# Binding a helical face of an archease domain

This site posed a mixed chemical problem: its helices displayed leucines and a tyrosine beside glutamates and an arginine, so a binder had to cover nonpolar surface while accommodating nearby charges. The target was a bacterial archease domain-containing protein, and its partner was an 80-residue minibinder.

Target sequence: MRRSMEWAMTTDVYRFEFDDRATREEAELTLHLATYAVEGLFGAARVRMDVGYHVDEPRHAITIDGTTDVGAALVQVFTSLALREFGEEAFRVRRMPVPTAAEGRAA

Starting binder: SAEAQLEHDKTFVKIVQKFKRLLESIVNDPDAKVSPDALQLAKILQAHLARIAKDEMASPELKAKAQKTLEEIKELIGKL

This is the structural model for those sequences.
């Protein structure tokens, strides 16, 4: 309750699919720039702890972990920068709910 | 590894060049306002560039590019 009301945490992972390898490589640079911006908001320790993403090179996709307040902010900043830099037509974004943390597996 | 470090350094330079293009966009937009977050990012990147420019372990080419980029960012910040 204390921390969740201002940055409503999502349970989602966000998948960004780009038209080709070159655009995905540029977007990865944009993601690193967004990470530096989020560092200014939350500090380096939080970013090191909570920022996570995966690059799916064959599919020209980047998946960003939006399940923390830091990660949600990263998704928002990255999306804003990507729209400005590449335009709406250069990529698609899919929200992918994270499976419920069931009994037997933590992390 | 030395190969991974070289690739990392090349990537950082590209990140800073992208940031430079964003700053140029801001400078050229008379309605744009520089947020405190953008100024903080600029300070972080400038500090990193300054370290690379003086790092005896970095290649001469990388050090020269870091120094040039640092001066360009400082100039752009001065126009804000």
């Amino acid at each position: 309750m204390r921390r969740s009301m201002e940055w409503a945490m999502t349970t989602d992972v966000y998948r960004f699919e780009f038209d080709d390898r070159a655009t995905r490589e540029e977007a990865e640079l944009t993601l690193h720039l967004a990470t530096y911006a989020v560092e200014g908001l939350f500090g380096a320790a939080r970013v090191r702890m909570d920022v996570g993403y995966h690059v799916d090179e064959p599919r020209h996709a980047i998946t960003i972990d939006g399940t923390t307040d830091v990660g949600a902010a990263l998704v928002q900043v990255f999306t804003s920068l990507a729209l400005r830099e590449f335009g709406e037509e250069a990529f698609r974004v899919r929200r992918m709910p994270v499976p419920t943390a069931a009994e037997g597996r933590a992390a | 590894s030395a190969e991974a470090q070289l690739e990392h350094d090349k990537t950082f330079v590209k990140i800073v060049q992208k940031f430079k293009r964003l700053l140029e966009s801001i400078v050229n937009d008379p309605d744009a306002k520089v947020s405190p977050d953008a100024l903080q990012l600029a300070k972080i990147l400038q500090a990193h560039l300054a370290r690379i420019a003086k790092d005896e372990m970095a290649s001469p080419e990388l050090k020269a590019k870091a120094q040039k980029t640092l001066e360009e960012i400082k100039e752009l910040i001065g126009k804000l």

All structures and binding outcomes here were predicted by computation, not measured in a laboratory. Each step applied one or more mutations to the best design so far, and the target never changed.

## Helix 1 and the binder's periphery

Step 1 introduced K18R, which was predicted to make the binder far inferior to the starting design. On binder helix 1, K18 had formed salt bridges with target E26 and E85, lain against L29 and T30, and hydrogen-bonded to T30. The arginine variant could not be placed reliably on the target. Since the charge was retained, the broader guanidinium group may have fitted poorly.

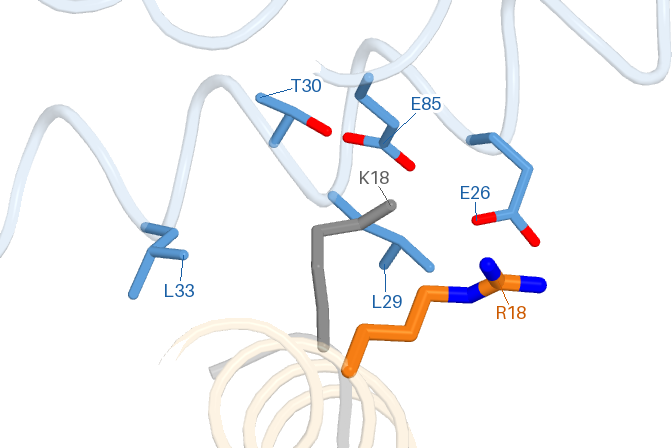
K18R is overlaid on the earlier pose near target E26, L29, T30, L33 and E85, with the old side chain gray, the new one orange and target residues blue. Only one of the repeated predictions is pictured each time, with dashes for its possible hydrogen bonds; a bond that most other predictions lack is treated as absent in the text.

In step 2, the predicted outcome of S59D was an improvement in binding, and the mutation was kept. Neither serine nor aspartate at this loop position touched the target consistently, so the contacts did not explain the gain.

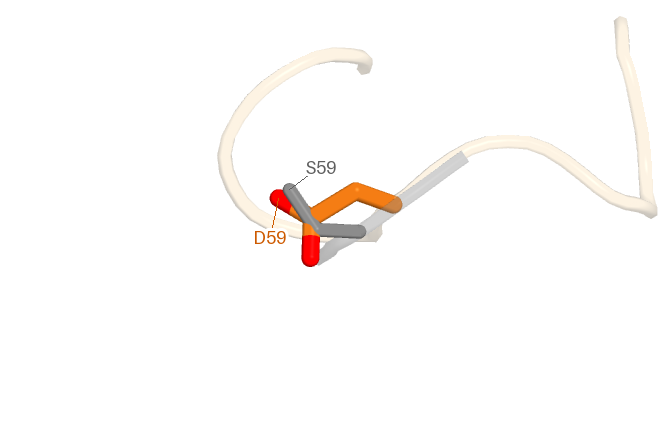
S59D is shown with no target residue close enough to draw.

Step 3 combined D9E+I15T+K33E, and predicted affinity went up. On helix 1, I15 had rested against target H32, L33 and Y36. The smaller threonine kept H32 and L33, while binder H48 gained contact with Y36. Binder positions 9 (helix 1) and 33 (a loop) made no lasting contact before or after. All three mutations were carried forward, though none could be credited alone.

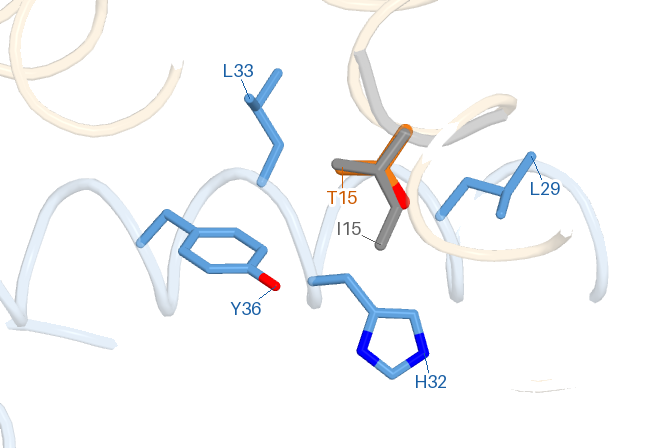
I15T is shown beside target L29, H32, L33 and Y36.

Engineered into the best design so far in step 4, K18E greatly loosened predicted binding. Lysine's salt bridges to target E26 and E85 gave way to a model with no dependable bound arrangement. A carboxylate between those glutamates would probably have been repelled.

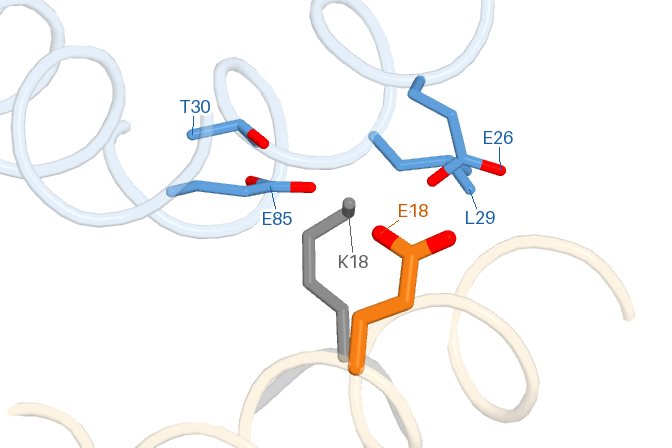
K18E is overlaid on the earlier pose near target E26, L29, T30 and E85.

Under T15V+K18E+L22P, in step 5, modelled binding was severely impaired. Binder T15 had touched target H32 and L33, binder K18 had bridged the glutamates, and binder L22 had leaned on target R84, whereas the variant's placement was uncertain. The charge reversal had been damaging alone and may have sufficed. Proline could also have distorted helix 1, and valine's effect could not be separated.

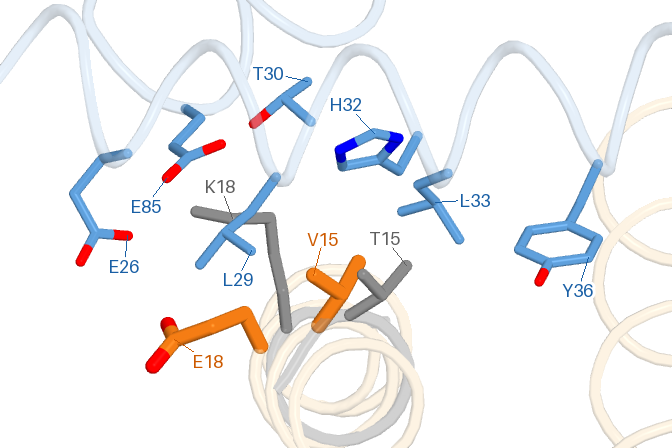
K18E and T15V are overlaid on the earlier pose near target E26, L29, T30, H32, L33, Y36 and E85.

## Helix 2 and the loop beside target R84

Adding D55E in step 6 was expected to make binding much tighter, and this variant became the best design so far. Neither acid at this helix 2 position held a steady contact with the target, but the interface shifted elsewhere. Binder L22 met target E85, the backbone of binder S25 hydrogen-bonded to target R84, and binder I26 settled against that arginine. Meanwhile, binder Q40 lost its hydrogen bond to the backbone of target G40, and binder L41 left target Y36. Closer engagement around R84 and E85 may have helped, though how an extra methylene produced it was unclear.

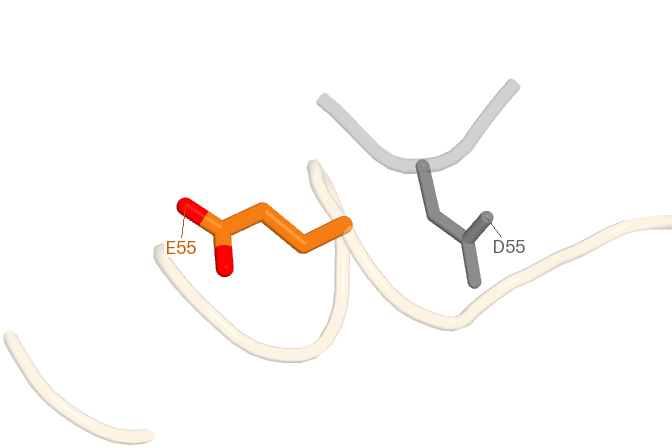
D55E is shown with the old binder overlaid on the new pose and no target residue close enough to draw.

Step 7 tried A32D, which left predicted binding about on par with the best design so far and was not kept. In the binder's loop, alanine had only grazed target R84, whereas aspartate formed a salt bridge with it. However, binder S25 lost its hydrogen bonds to R84, and binder L22 left target E85. The arginine seemed to have traded one partner for another.

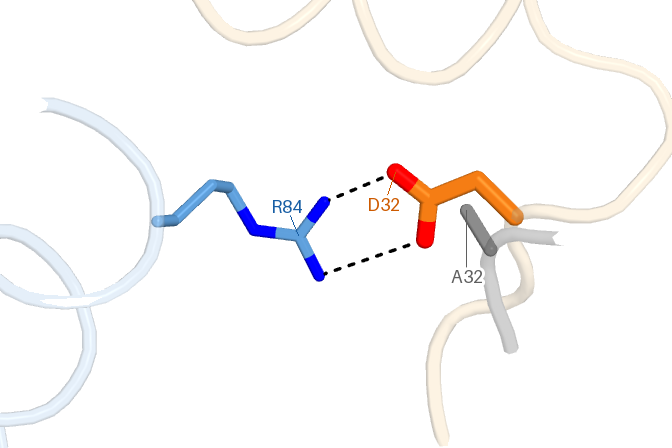
A32D is shown beside target R84.

In step 8, the computed outcome of A32V+H48N+L49M was essentially no change, and the set was dropped. Valine, like alanine, scarcely reached target R84. On helix 2, H48 had lain against target Y36, E39 and G40 and hydrogen-bonded to E39. Asparagine kept that bond and the G40 contact, and bonded to the backbone of Y36. Binder L49 had touched target Y36, and methionine reached L33 as well. Losses elsewhere may have offset these additions: binder D29 gave up its packing and salt bridge with target R84, and binder L22 left target E85.

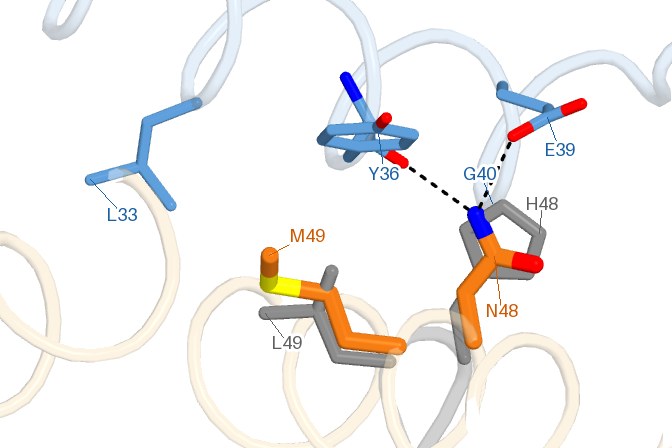
H48N and L49M are shown beside target L33, Y36, E39 and G40.

## Around target L29, H32 and Y36

Step 9 tested T11L+K14W+H48N. Predicted affinity stayed about the same, so none was retained. On helix 1, T11 had brushed target L29 and H32, while leucine sat against H32. Tryptophan at binder position 14 touched target L29 just as lysine had, and binder N48 repeated its contacts from step 8. Added nonpolar bulk brought no evident benefit in this combination.

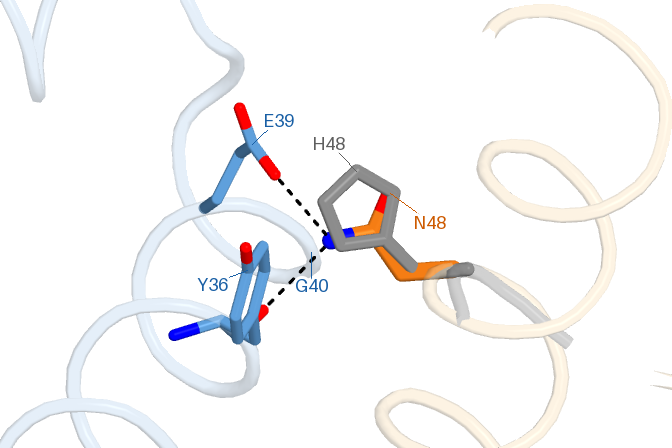
H48N is shown beside target Y36, E39 and G40.

Introduced in step 10, F12H loosened modelled binding and was discarded. The phenylalanine on helix 1 had packed against target Y36, which histidine hardly reached. Binder D29 also lost packing with target R84, as did binder L41 with target V77. The smaller, more polar ring was probably a poorer partner for the tyrosine.

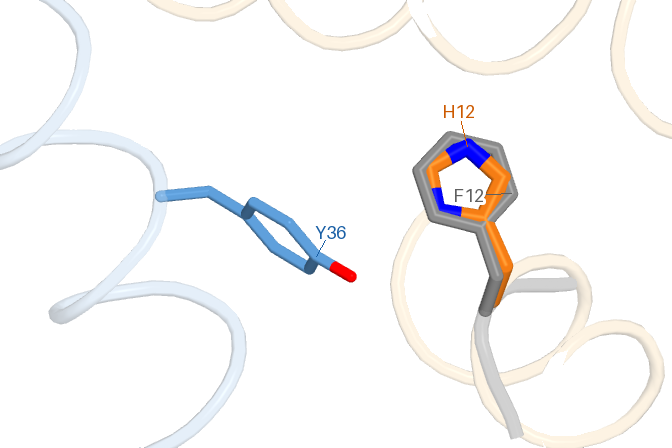
F12H is shown beside target Y36.

Under H48N alone, in step 11, predicted binding was roughly preserved, and histidine stayed. Asparagine again exchanged packing on target Y36 for a hydrogen bond to its backbone, while binder D29 lost packing with target R84. Both side chains hydrogen-bonded to target E39 and covered G40, which may explain why either served.

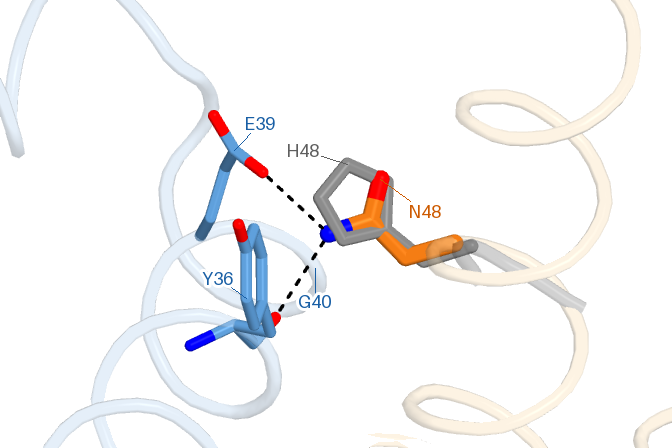
H48N is shown with target Y36, E39 and G40.

Adding K14M+F19L+L49F in step 12 was expected to weaken binding, and the set was rejected. On helix 1, M14 still touched target L29 and L19 still touched target L33. On helix 2, F49 reached target L33 in addition to Y36. Binder K18 gained contact with L33 too, but binder K18 and L22 lost packing with target E85, as did binder D29 with target R84. Redistributing bulk around L33 may have unsettled the charged edge, although no single mutation could be blamed.

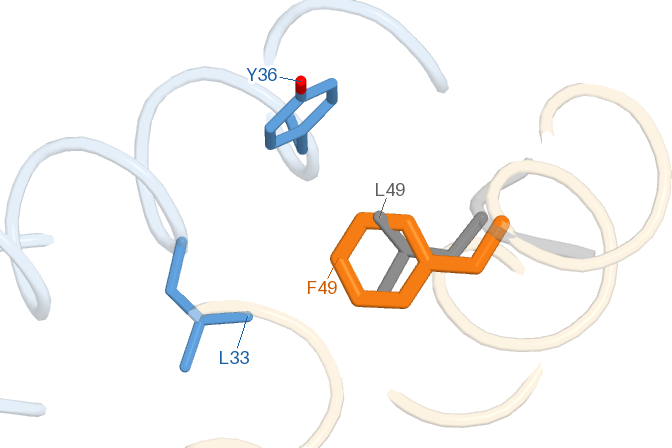
L49F is shown beside target L33 and Y36.

## The charged edges and the nonpolar center

Step 13 introduced K18Q, predicted to make the binder inferior to the best design so far. Glutamine still lay against target L29 and T30 and hydrogen-bonded to T30 and E85, but the salt bridges to E26 and E85 were gone. Neutral hydrogen bonds apparently could not replace the charge pairing, and lysine stayed.

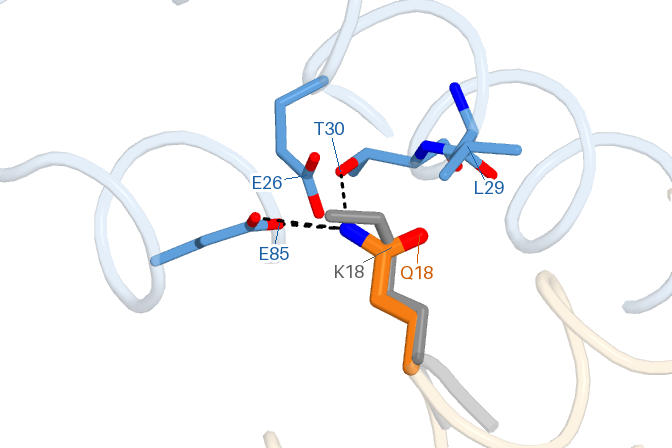
K18Q is shown beside target E26, L29, T30 and E85.

In step 14, the predicted outcome of A32Q was little change, and it was not adopted. Glutamine hydrogen-bonded to target R84, which alanine had only skimmed, but binder S25 lost its bonds to R84 and binder L22 left target E85. As with aspartate, the new interaction seemed to displace existing ones.

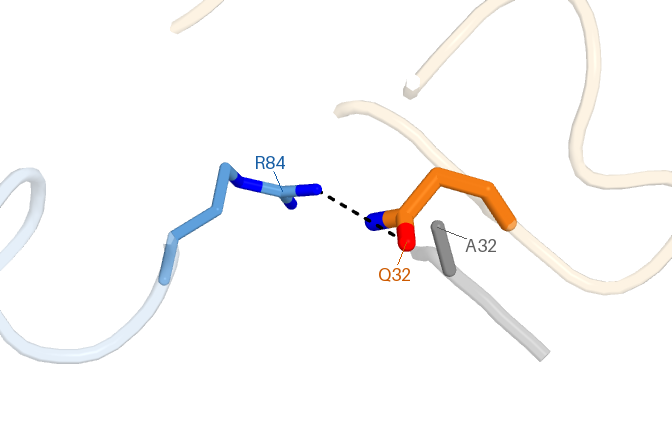
A32Q is shown beside target R84.

For L49K, in step 15, predicted affinity went down, so leucine remained. Lysine kept the contact with target Y36 and added a salt bridge to E39, while binder T11 gained contact with target H32. Yet binder K18 and L22 lost packing with target E85, as did binder D29 with target R84. The new bridge may not have repaid those losses and the cost of placing a charge against nonpolar surface.

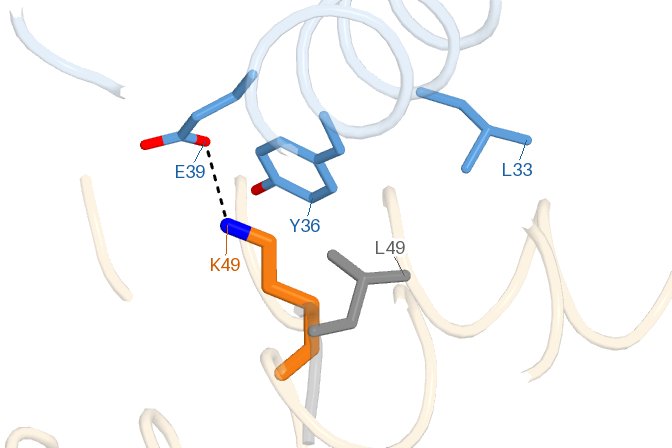
L49K is shown beside target L33, Y36 and E39.

Built into helix 2 in step 16, L45F sharply loosened computed binding and was rejected. Like leucine, phenylalanine touched target L33, Y36 and A37. However, binder L41 lost target A37 and V77, and binder D29 lost packing with target R84. The larger ring plausibly acted as a wedge, holding neighboring residues off the target.

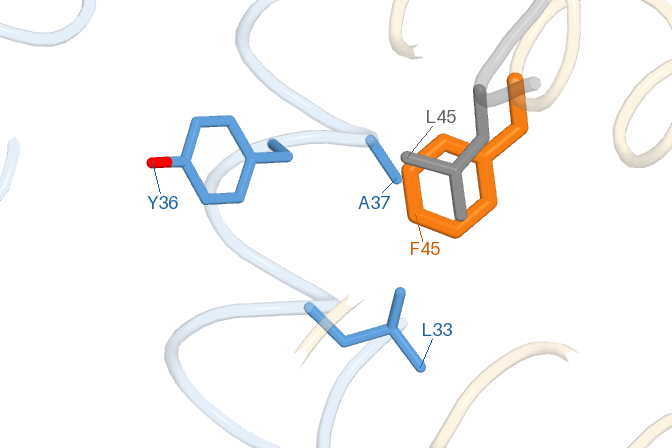
L45F is shown beside target L33, Y36 and A37.

Under K18G, in step 17, predicted binding was impaired, and lysine was retained. Glycine kept none of lysine's contacts with target E26, L29, T30 and E85, and binder L22 moved from target E85 to R84. The loss was milder than with arginine or glutamate, suggesting that a vacancy cost less than an ill-fitting or repelled group.

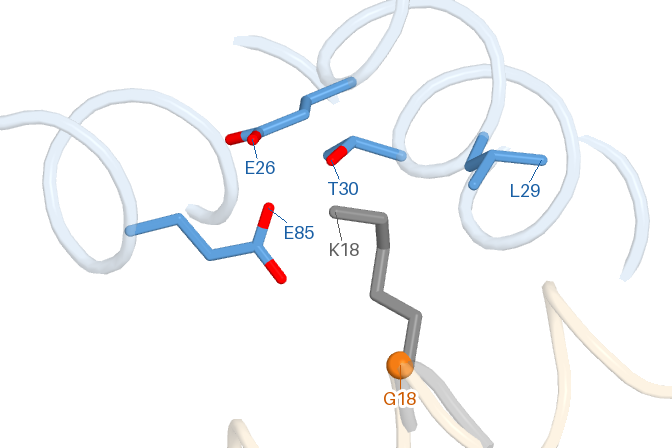
K18G is shown beside target E26, L29, T30 and E85.

## The whole interface

The best design overall came from step 6 and carried D9E+I15T+K33E+D55E+S59D. It was predicted to bind far better than the start, with a confidently modelled interface.

Final binder: SAEAQLEHEKTFVKTVQKFKRLLESIVNDPDAEVSPDALQLAKILQAHLARIAKEEMADPELKAKAQKTLEEIKELIGKL

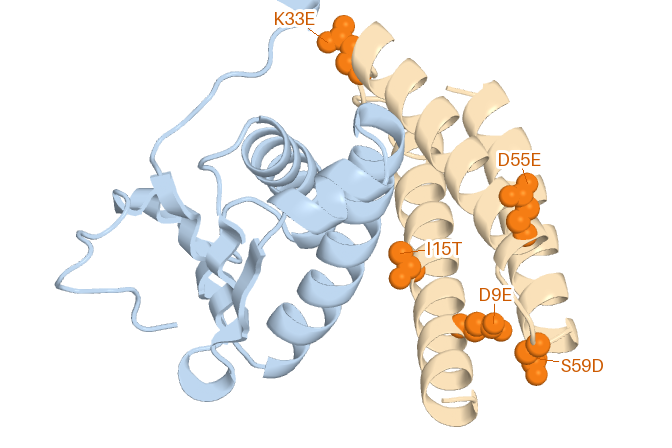
The final complex is shown with the target pale blue, the binder pale orange and side chains that differ from the start as orange spheres.

Among the retained residues, only binder T15 contacted the target, touching H32, L33 and, in this model, Y36. The other four were acidic, and direct contacts did not explain any benefit from them.

The predictions favored lysine at binder position 18, between target E26 and E85, over every replacement tried. They also favored nonpolar cover for target L33, Y36 and A37, supplied by binder F12, F19, L41, L45, L49 and I52. Binder position 48 accepted histidine or asparagine as a hydrogen-bond partner for target E39. Binder S25, I26 and D29 already engaged target R84, and another partner at position 32 added no net benefit. The changes to avoid, by these predictions, were replacing the binder's K18, putting histidine at 12 or lysine at 49, and enlarging L45 to phenylalanine.